Editing a minibinder against a Sphingobium SspB family protein

The target is an SspB family protein from an unclassified Sphingobium, and the sequence used here may represent just one domain.

Target sequence: MSDDLPDSLIPYDEIVQEALRAVVGRVLGEVQTTGGLPGAHHFYITFKTQALGVDIPRHLIERFPDEMTIVLQNKFWDLKVSDVHFEVSLTFSQVAAHLVIPFSAITAFVDPAVNFALQFQVQGDEAPEPHEAAENDAPQAVAEDGSNVVTVDFGKKK

Starting binder, a 63-residue minibinder: GNYSEEARAQIRYLYEFLKEAGYDDMAELFLEQIMDADEETLRSFAENWDFLRRFFERRFGRR

Modelled complex:
């Protein structure tokens, strides 16, 4: 599959990705402010473990040298959100781990309670997944070739 | 409903799917994190199964 279209002088793909990563920061910031996840929300967050600014225990990097998915649910603490990263403590096999994860390292964010998912393009590896991210058919942006636009589907759940 | 039993079957499905797709370590981590989920999280998992399944199959599927 070849991509013959010329690149734009305005880096829209990068700008959109940064804006969508800010959505994750806003959502996690609300969780920090309220001190917990509202209702039945829980999040699946996938990130590149060796991306710049990631700080997690070495044994997790050794176990997951490329990507790791964490689940934010009822057993986390020390959630701290900044403009550029979040920090959170989780237990893995009853061993506490403190994670520092830049938003730029996140490749996916999923909240299944409202059929919401974002996927971010990984530079150099191309599309993380071409597809119909949300099947509930919200009126969403359509994924473009090489684009990190992910269908957002949270308005029709209720 | 009895969402805990449904959720457990669904969790096992994703675990096996991830292993079959070559994500053994991620499958184990997924299982570890979800086995201790509270009832609200398990209920959400079961109620939103089609969405979660499709997302995982799209993102991690080889076939």
């Amino acid at each position: 599959m070849s991509d013959d279209l010329p690149d734009s002088l305005i880096p829209y793909d990068e700008i959109v990705q940064e804006a969508l990563r800010a959505v994750v920061g806003r959502v996690l910031g609300e969780v920090q402010t309220t001190g917990g996840l509202p209702g039945a929300h829980h999040f699946y967050i996938t990130f590149k473990t060796q991306a710049l600014g990631v700080d997690i225990p070495r044994h997790l990097i050794e176990r997951f040298p490329d990507e790791m998915t964490i689940v934010l649910q009822n057993k986390f603490w020390d959630l701290k959100v900044s403009d550029v990263h979040f920090e959170v403590s989780l237990t893995f096999s009853q061993v506490a781990a403190h994670l520092v994860i830049p938003f730029s390292a996140i490749t996916a964010f999923v909240d299944p309670a409202v059929n919401f998912a974002l996927q971010f393009q990984v530079q150099g590896d191309e599309a993380p997944e071409p597809h119909e991210a949300a099947e509930n058919d919200a009126p969403q942006a359509v994924a473009e070739d090489g684009s990190n636009v992910v269908t957002v589907d949270f308005g029709k759940k209720k | 409903g009895n969402y805990s039993e449904e959720a457990r079957a669904q969790i096992r499905y994703l675990y096996e799917f991830l292993k079959e797709a070559g994500y053994d370590d991620m499958a184990e981590l997924f299982l570890e994190q979800i086995m201790d989920a509270d009832e609200e999280t398990l209920r959400s998992f079961a109620e939103n199964w089609d969405f979660l399944r499709r997302f995982f199959e799209r993102r991690f599927g080889r076939r």

The site spans several strands and their neighbouring loops. The target's His42, Tyr44, Thr69 and Val71 lie on the strands, with Arg63 and Phe64 to one side, Gln73 and Asn74 in a loop, and a largely nonpolar patch around Val110 and Pro112. The binder meets this surface with its second and third helices.

Every structure and every change in binding described here is computed, and none is measured in the lab. Each design is made from the best one so far, called the reference, and compared with it.

1. The edits are L29M and D50N. The binder's Leu29, on helix 2, rests against the target's Phe64, Met68 and Phe92, while Asp50, on helix 3, has no lasting contact. Our model estimates that the pair diminishes binding, and it cannot place the binder reliably. Flexible methionine may fill this hydrophobic pocket less well than leucine, but the lost charge at position 50 could also matter.

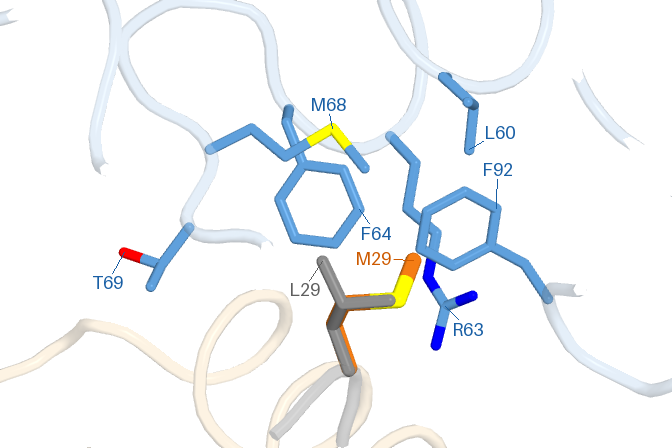
L29M beside the target's Phe64, Met68 and Phe92, with the old side chain in gray, the new one in orange and target residues in blue. In every panel, a dashed line is a polar contact in that particular model; some don't hold up in repeat predictions, and the text doesn't count them.

2. T41L replaces a helix 3 threonine that lies against the target's His42. The predicted hold on the target is looser. With no trustworthy pose to inspect, I can only suggest that leucine is too bulky here.

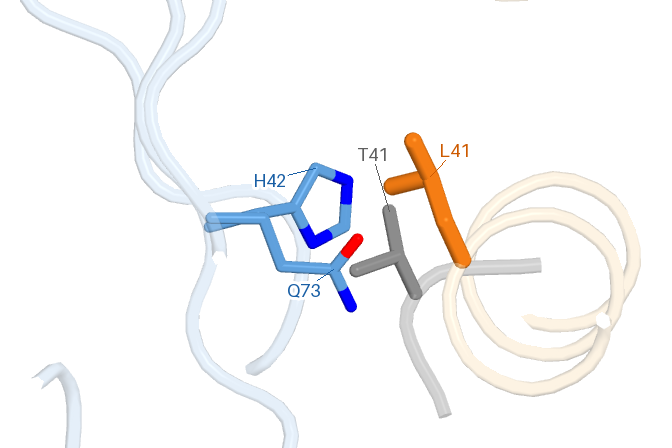
T41L with the target's His42 and Gln73.

3. Q33L comes with D38F. The binder's Gln33 hydrogen-bonds to the backbone of the target's Thr69 and Val71 and touches Ile70 and Phe92; Asp38, in the loop between the helices, touches the target's Asn74. With both edits, predicted binding appears greatly diminished, and the binder's placement is uncertain. Leucine cannot satisfy a strand's backbone as an amide can, which is a plausible cause, though the phenylalanine may contribute.

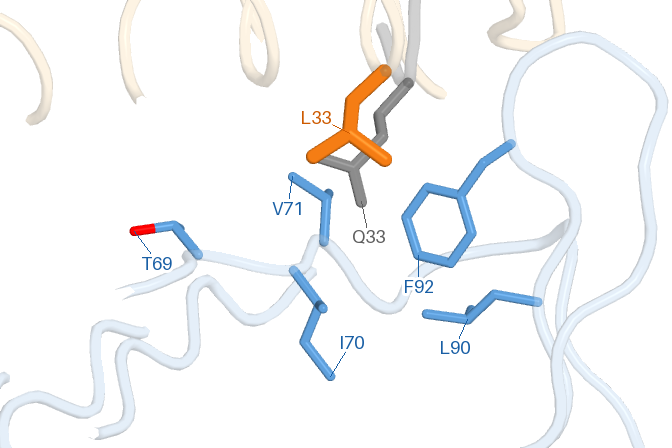
Q33L with the target's Thr69, Ile70, Val71 and Phe92.

4. D25I changes a helix 2 aspartate that sits against the target's Arg63 and Phe64. The model estimates a large loss of binding and offers no dependable pose. Isoleucine branches close to the backbone, so it may crowd these residues or sit poorly in the helix.

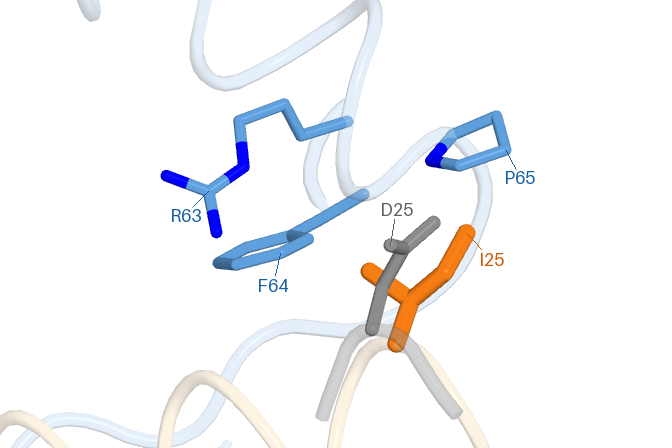
D25I with the target's Arg63, Phe64 and Pro65.

5. D25G and D38S change the binder's two aspartates that meet the target's Arg63 and Phe64 and its Asn74, respectively. The computed grip is looser, again without a settled pose. Glycine offers no side chain for packing and tends to destabilize helices, but its effect cannot be separated from the serine's.

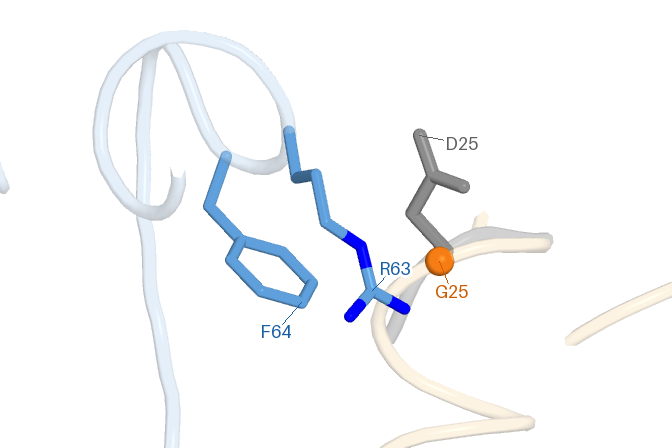
D25G with the target's Arg63 and Phe64.

6. E32M is paired with A37R. The binder's Glu32 hydrogen-bonds to the target's Ser93, and its loop residue Ala37 grazes the target's Gln73 and Asn74. In their presence, modelled binding falls sharply and no convincing complex forms. Methionine would give up the hydrogen bond, and arginine would bring bulk and positive charge near the target's Lys75; either could be responsible.

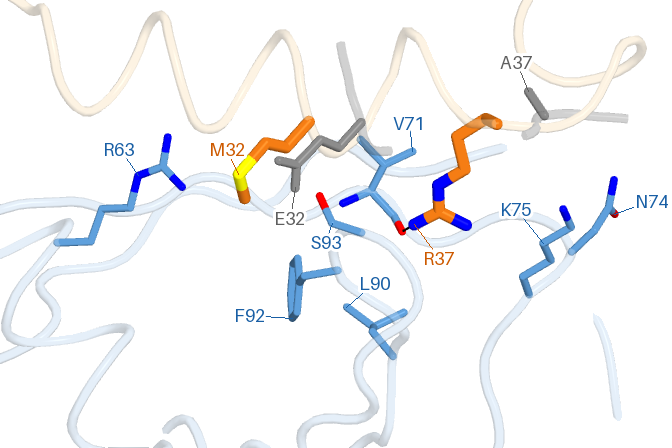
E32M and A37R with target residues including Asn74, Lys75, Phe92 and Ser93.

7. Q33S and F51Q alter both contact helices. The binder's Gln33 bonds to the target's strand backbone, while Phe51 covers the target's Val110, Pro112, Asn115 and Phe116. Our model estimates far weaker binding and leaves the pose unresolved. Serine is probably too short to reach the strand, and glutamine is a poor substitute for a ring on a nonpolar patch, though neither is tested alone.

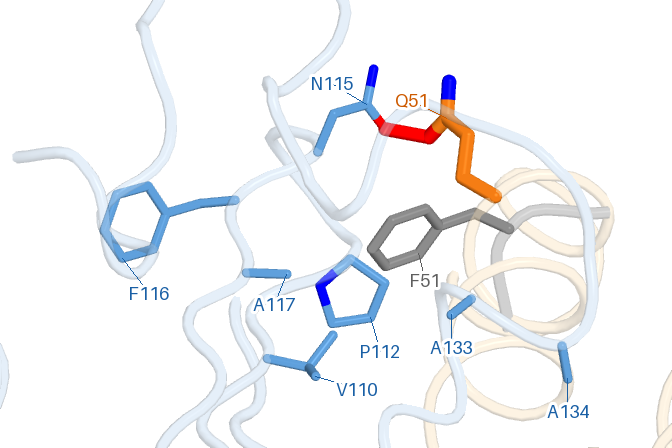
F51Q with the target's Val110, Pro112, Asn115 and Phe116.

8. I34W replaces a helix 2 isoleucine nestled against the target's Tyr44 and Val71. The hold is predicted to loosen, and the binder finds no reliable position. The indole is probably too large for this space. The starting design is still the reference.

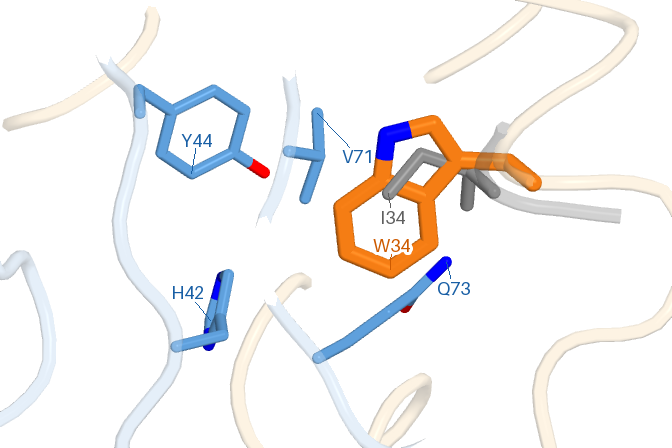
I34W with the target's His42, Tyr44, Val71 and Gln73.

9. M26Q changes a helix 2 methionine that only brushes the target's Phe64, Glu67 and Thr69. With this edit, predicted binding appears enhanced, and the design becomes the reference. Gln26 lies against Phe64 and Thr69 and hydrogen-bonds to the Thr69 backbone, while the binder's Gln33 gives up its own bond to that backbone and its contact with Phe92. The likely benefit is that two glutamines now share the strand, each anchoring a different point.

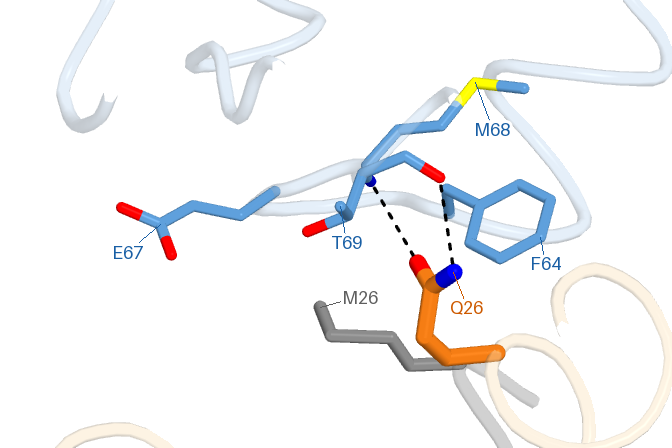
M26Q with the target's Phe64, Glu67, Met68 and Thr69.

10. T41Q returns to the binder's threonine beside the target's His42. The model estimates that binding drops steeply. Gln41 makes hydrogen bonds to the target's Gln73 and Asn74, but the His42 contact disappears. Farther off, the binder's Leu29, Phe55 and Arg59 lose contacts with the target's Met68, Ala117 and Gln119, respectively. As with leucine, a longer side chain may disturb the seating of helix 3.

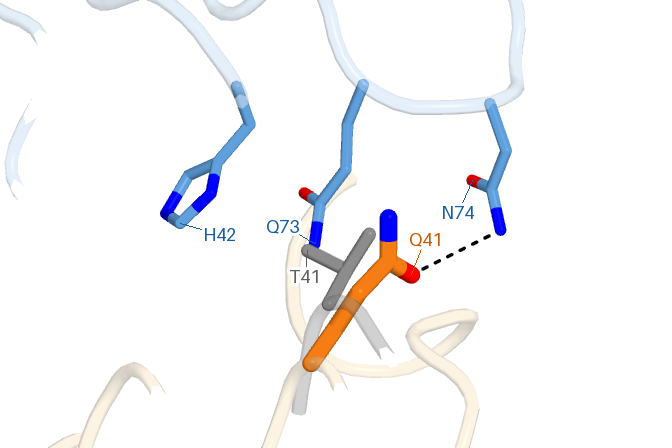
T41Q with the target's His42, Gln73 and Asn74.

11. F30H swaps the helix 2 ring that leans on the target's Tyr44. The predicted hold is neither appreciably tighter nor looser, so the reference stays. His30 keeps the packing and adds a hydrogen bond to Tyr44, while the binder's Asp38 loses one to the target's Asn74. The new bond may merely repay the cost of burying a more polar ring.

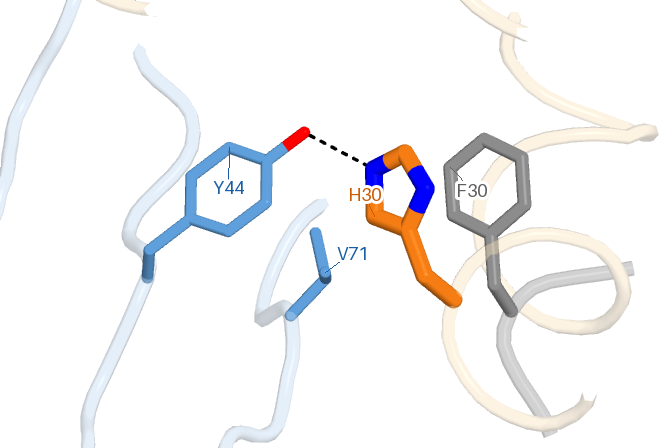
F30H with the target's Tyr44 and Val71.

12. D36A removes an aspartate at the end of helix 2 that forms a salt bridge with the target's Lys75. In its presence, computed binding appears stronger, and the edit joins M26Q in the reference. Ala36 makes only glancing contact with the target's Gln73 and Lys75, and the bond from the binder's Asp38 to Asn74 is lost too. The contacts do not explain the gain; perhaps an exposed salt bridge is worth less than alanine's preference for a helix.

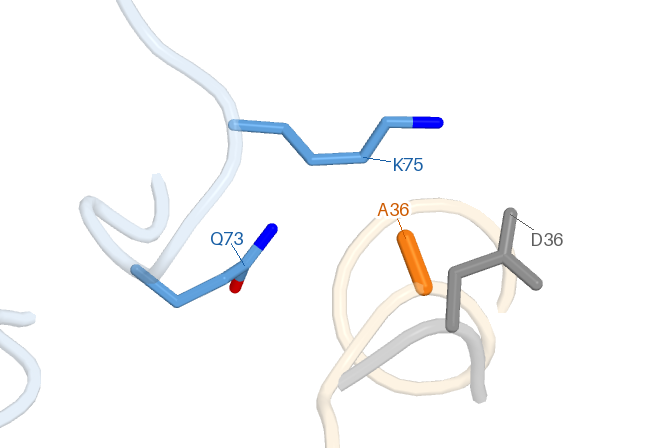
D36A with the target's Gln73 and Lys75.

13. D38S now comes alone, at a loop aspartate that only skims the target's Asn74 in this reference. Our model estimates diminished binding. Ser38 lightly touches Gln73 and Asn74, and the binder's Ile34 gains contact with Tyr44 and Val71, but its Glu40 leaves the target's Ala40. These small shifts give no clear cause. Aspartate may help shape the loop leading into helix 3.

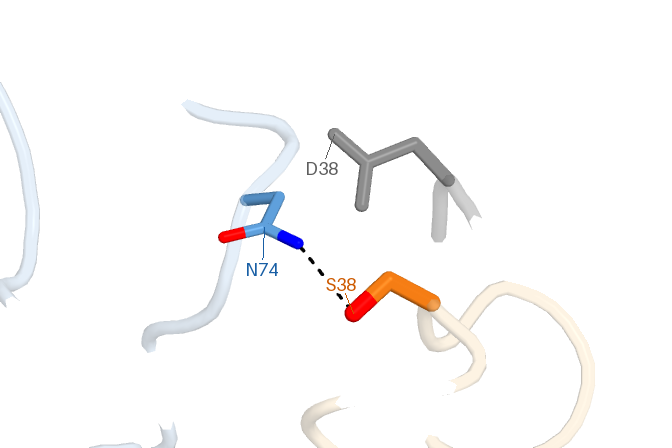
D38S with the target's Asn74.

14. E28A accompanies F56I. The binder's Glu28, on helix 2, is just within reach of the target's Arg63, and Phe56, on helix 3, presses against the target's Tyr44. The modelled hold is looser. Neither new residue keeps a consistent contact, and a few gains elsewhere do not compensate. I suspect the lost aromatic packing, though removing a negative charge near Arg63 could also count.

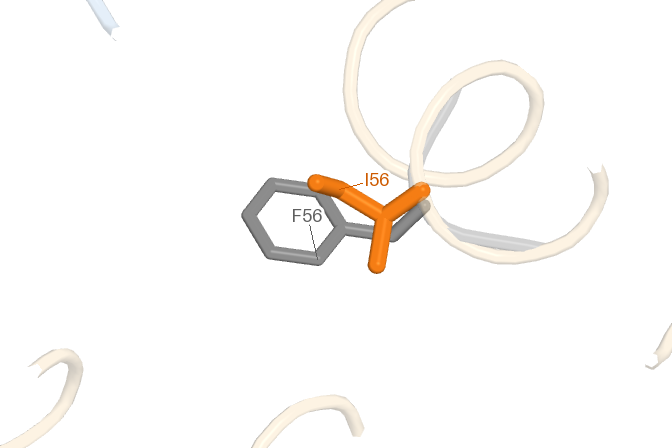
F56I, with the old binder laid onto the new pose and no target residue near enough to draw.

15. T41Q is tried again, now with D36A in the reference, where the binder's Thr41 still touches the target's His42. Predicted binding again appears greatly diminished. Gln41 hydrogen-bonds to the target's Asn74 and leaves His42. The repeat supports the inference that a compact fit matters more here than an added polar bond.

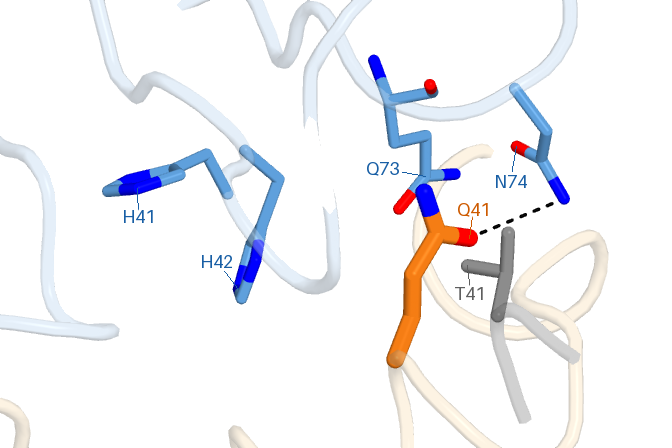
T41Q with the target's His41, His42, Gln73 and Asn74.

16. D25A comes with N48K. The binder's Asp25 forms a salt bridge with the target's Arg63 and touches Phe64; Asn48, on helix 3, lies against the target's Pro112 and Ala113 and bonds to the Pro112 backbone. The model estimates that the pair boosts binding, making this the reference. Ala25 fits against Arg63 and Phe64, and the binder's Glu28 takes over the salt bridge. Lys48 keeps the packing and bonds to the target's Asn115 instead. The binder's Phe30 gains contact with Thr69 and Val71, while Gln33 loses Ile70 and Phe51 loses Phe116. Alanine may suit position 25 because it is smaller than isoleucine and steadier in a helix than glycine, but neither edit can claim the gain alone.

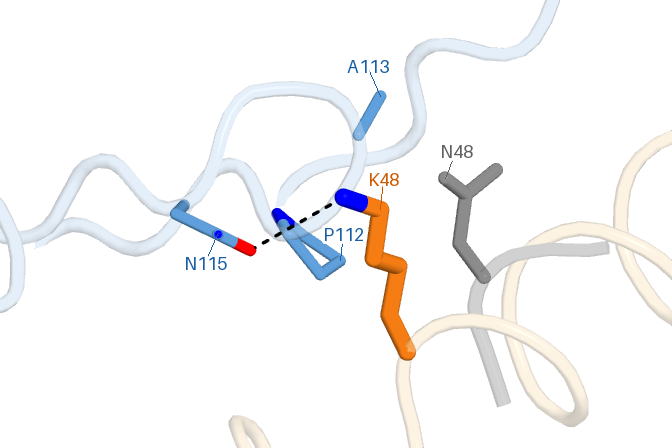
N48K with the target's Pro112, Ala113 and Asn115.

This design is the best of the run, carrying D25A, M26Q, D36A and N48K. It is predicted to bind far better than the start, with a confidently modelled interface.

Final binder: GNYSEEARAQIRYLYEFLKEAGYDAQAELFLEQIMAADEETLRSFAEKWDFLRRFFERRFGRR

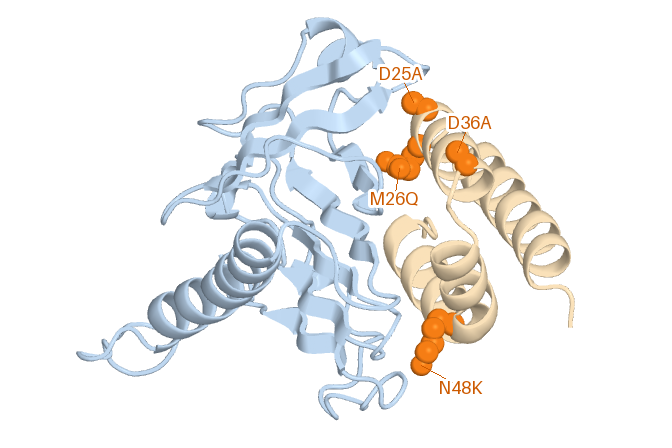
The final complex, with the target in pale blue, the binder in pale orange and side chains that differ from the start as orange spheres.

The predictions favor a binder that offers glutamines at 26 and 33 to the backbone of the target's Thr69 and Val71, surrounded by well-fitted hydrophobic residues. The binder's Leu29 meets Phe64, Met68 and Phe92; its Phe30, Ile34, Leu52 and Phe56 gather around Tyr44; and its Phe51 and Phe55 cover the patch around Pro112 and Val110. Histidine is tolerated at 30. At the rim, the favored design pairs Glu28 with the target's Arg63, Glu32 with Ser93, Lys48 with Asn115 and Arg59 with Glu67. Several of these preferences rest only on paired edits or modelled contacts.

The predictions also favor alanine at binder positions 25 and 36, aspartate at 38 and compact threonine at 41. They argue against isoleucine at 25, tryptophan at 34, serine at 38, and leucine or glutamine at 41, even when the longer side chain brings new hydrogen bonds.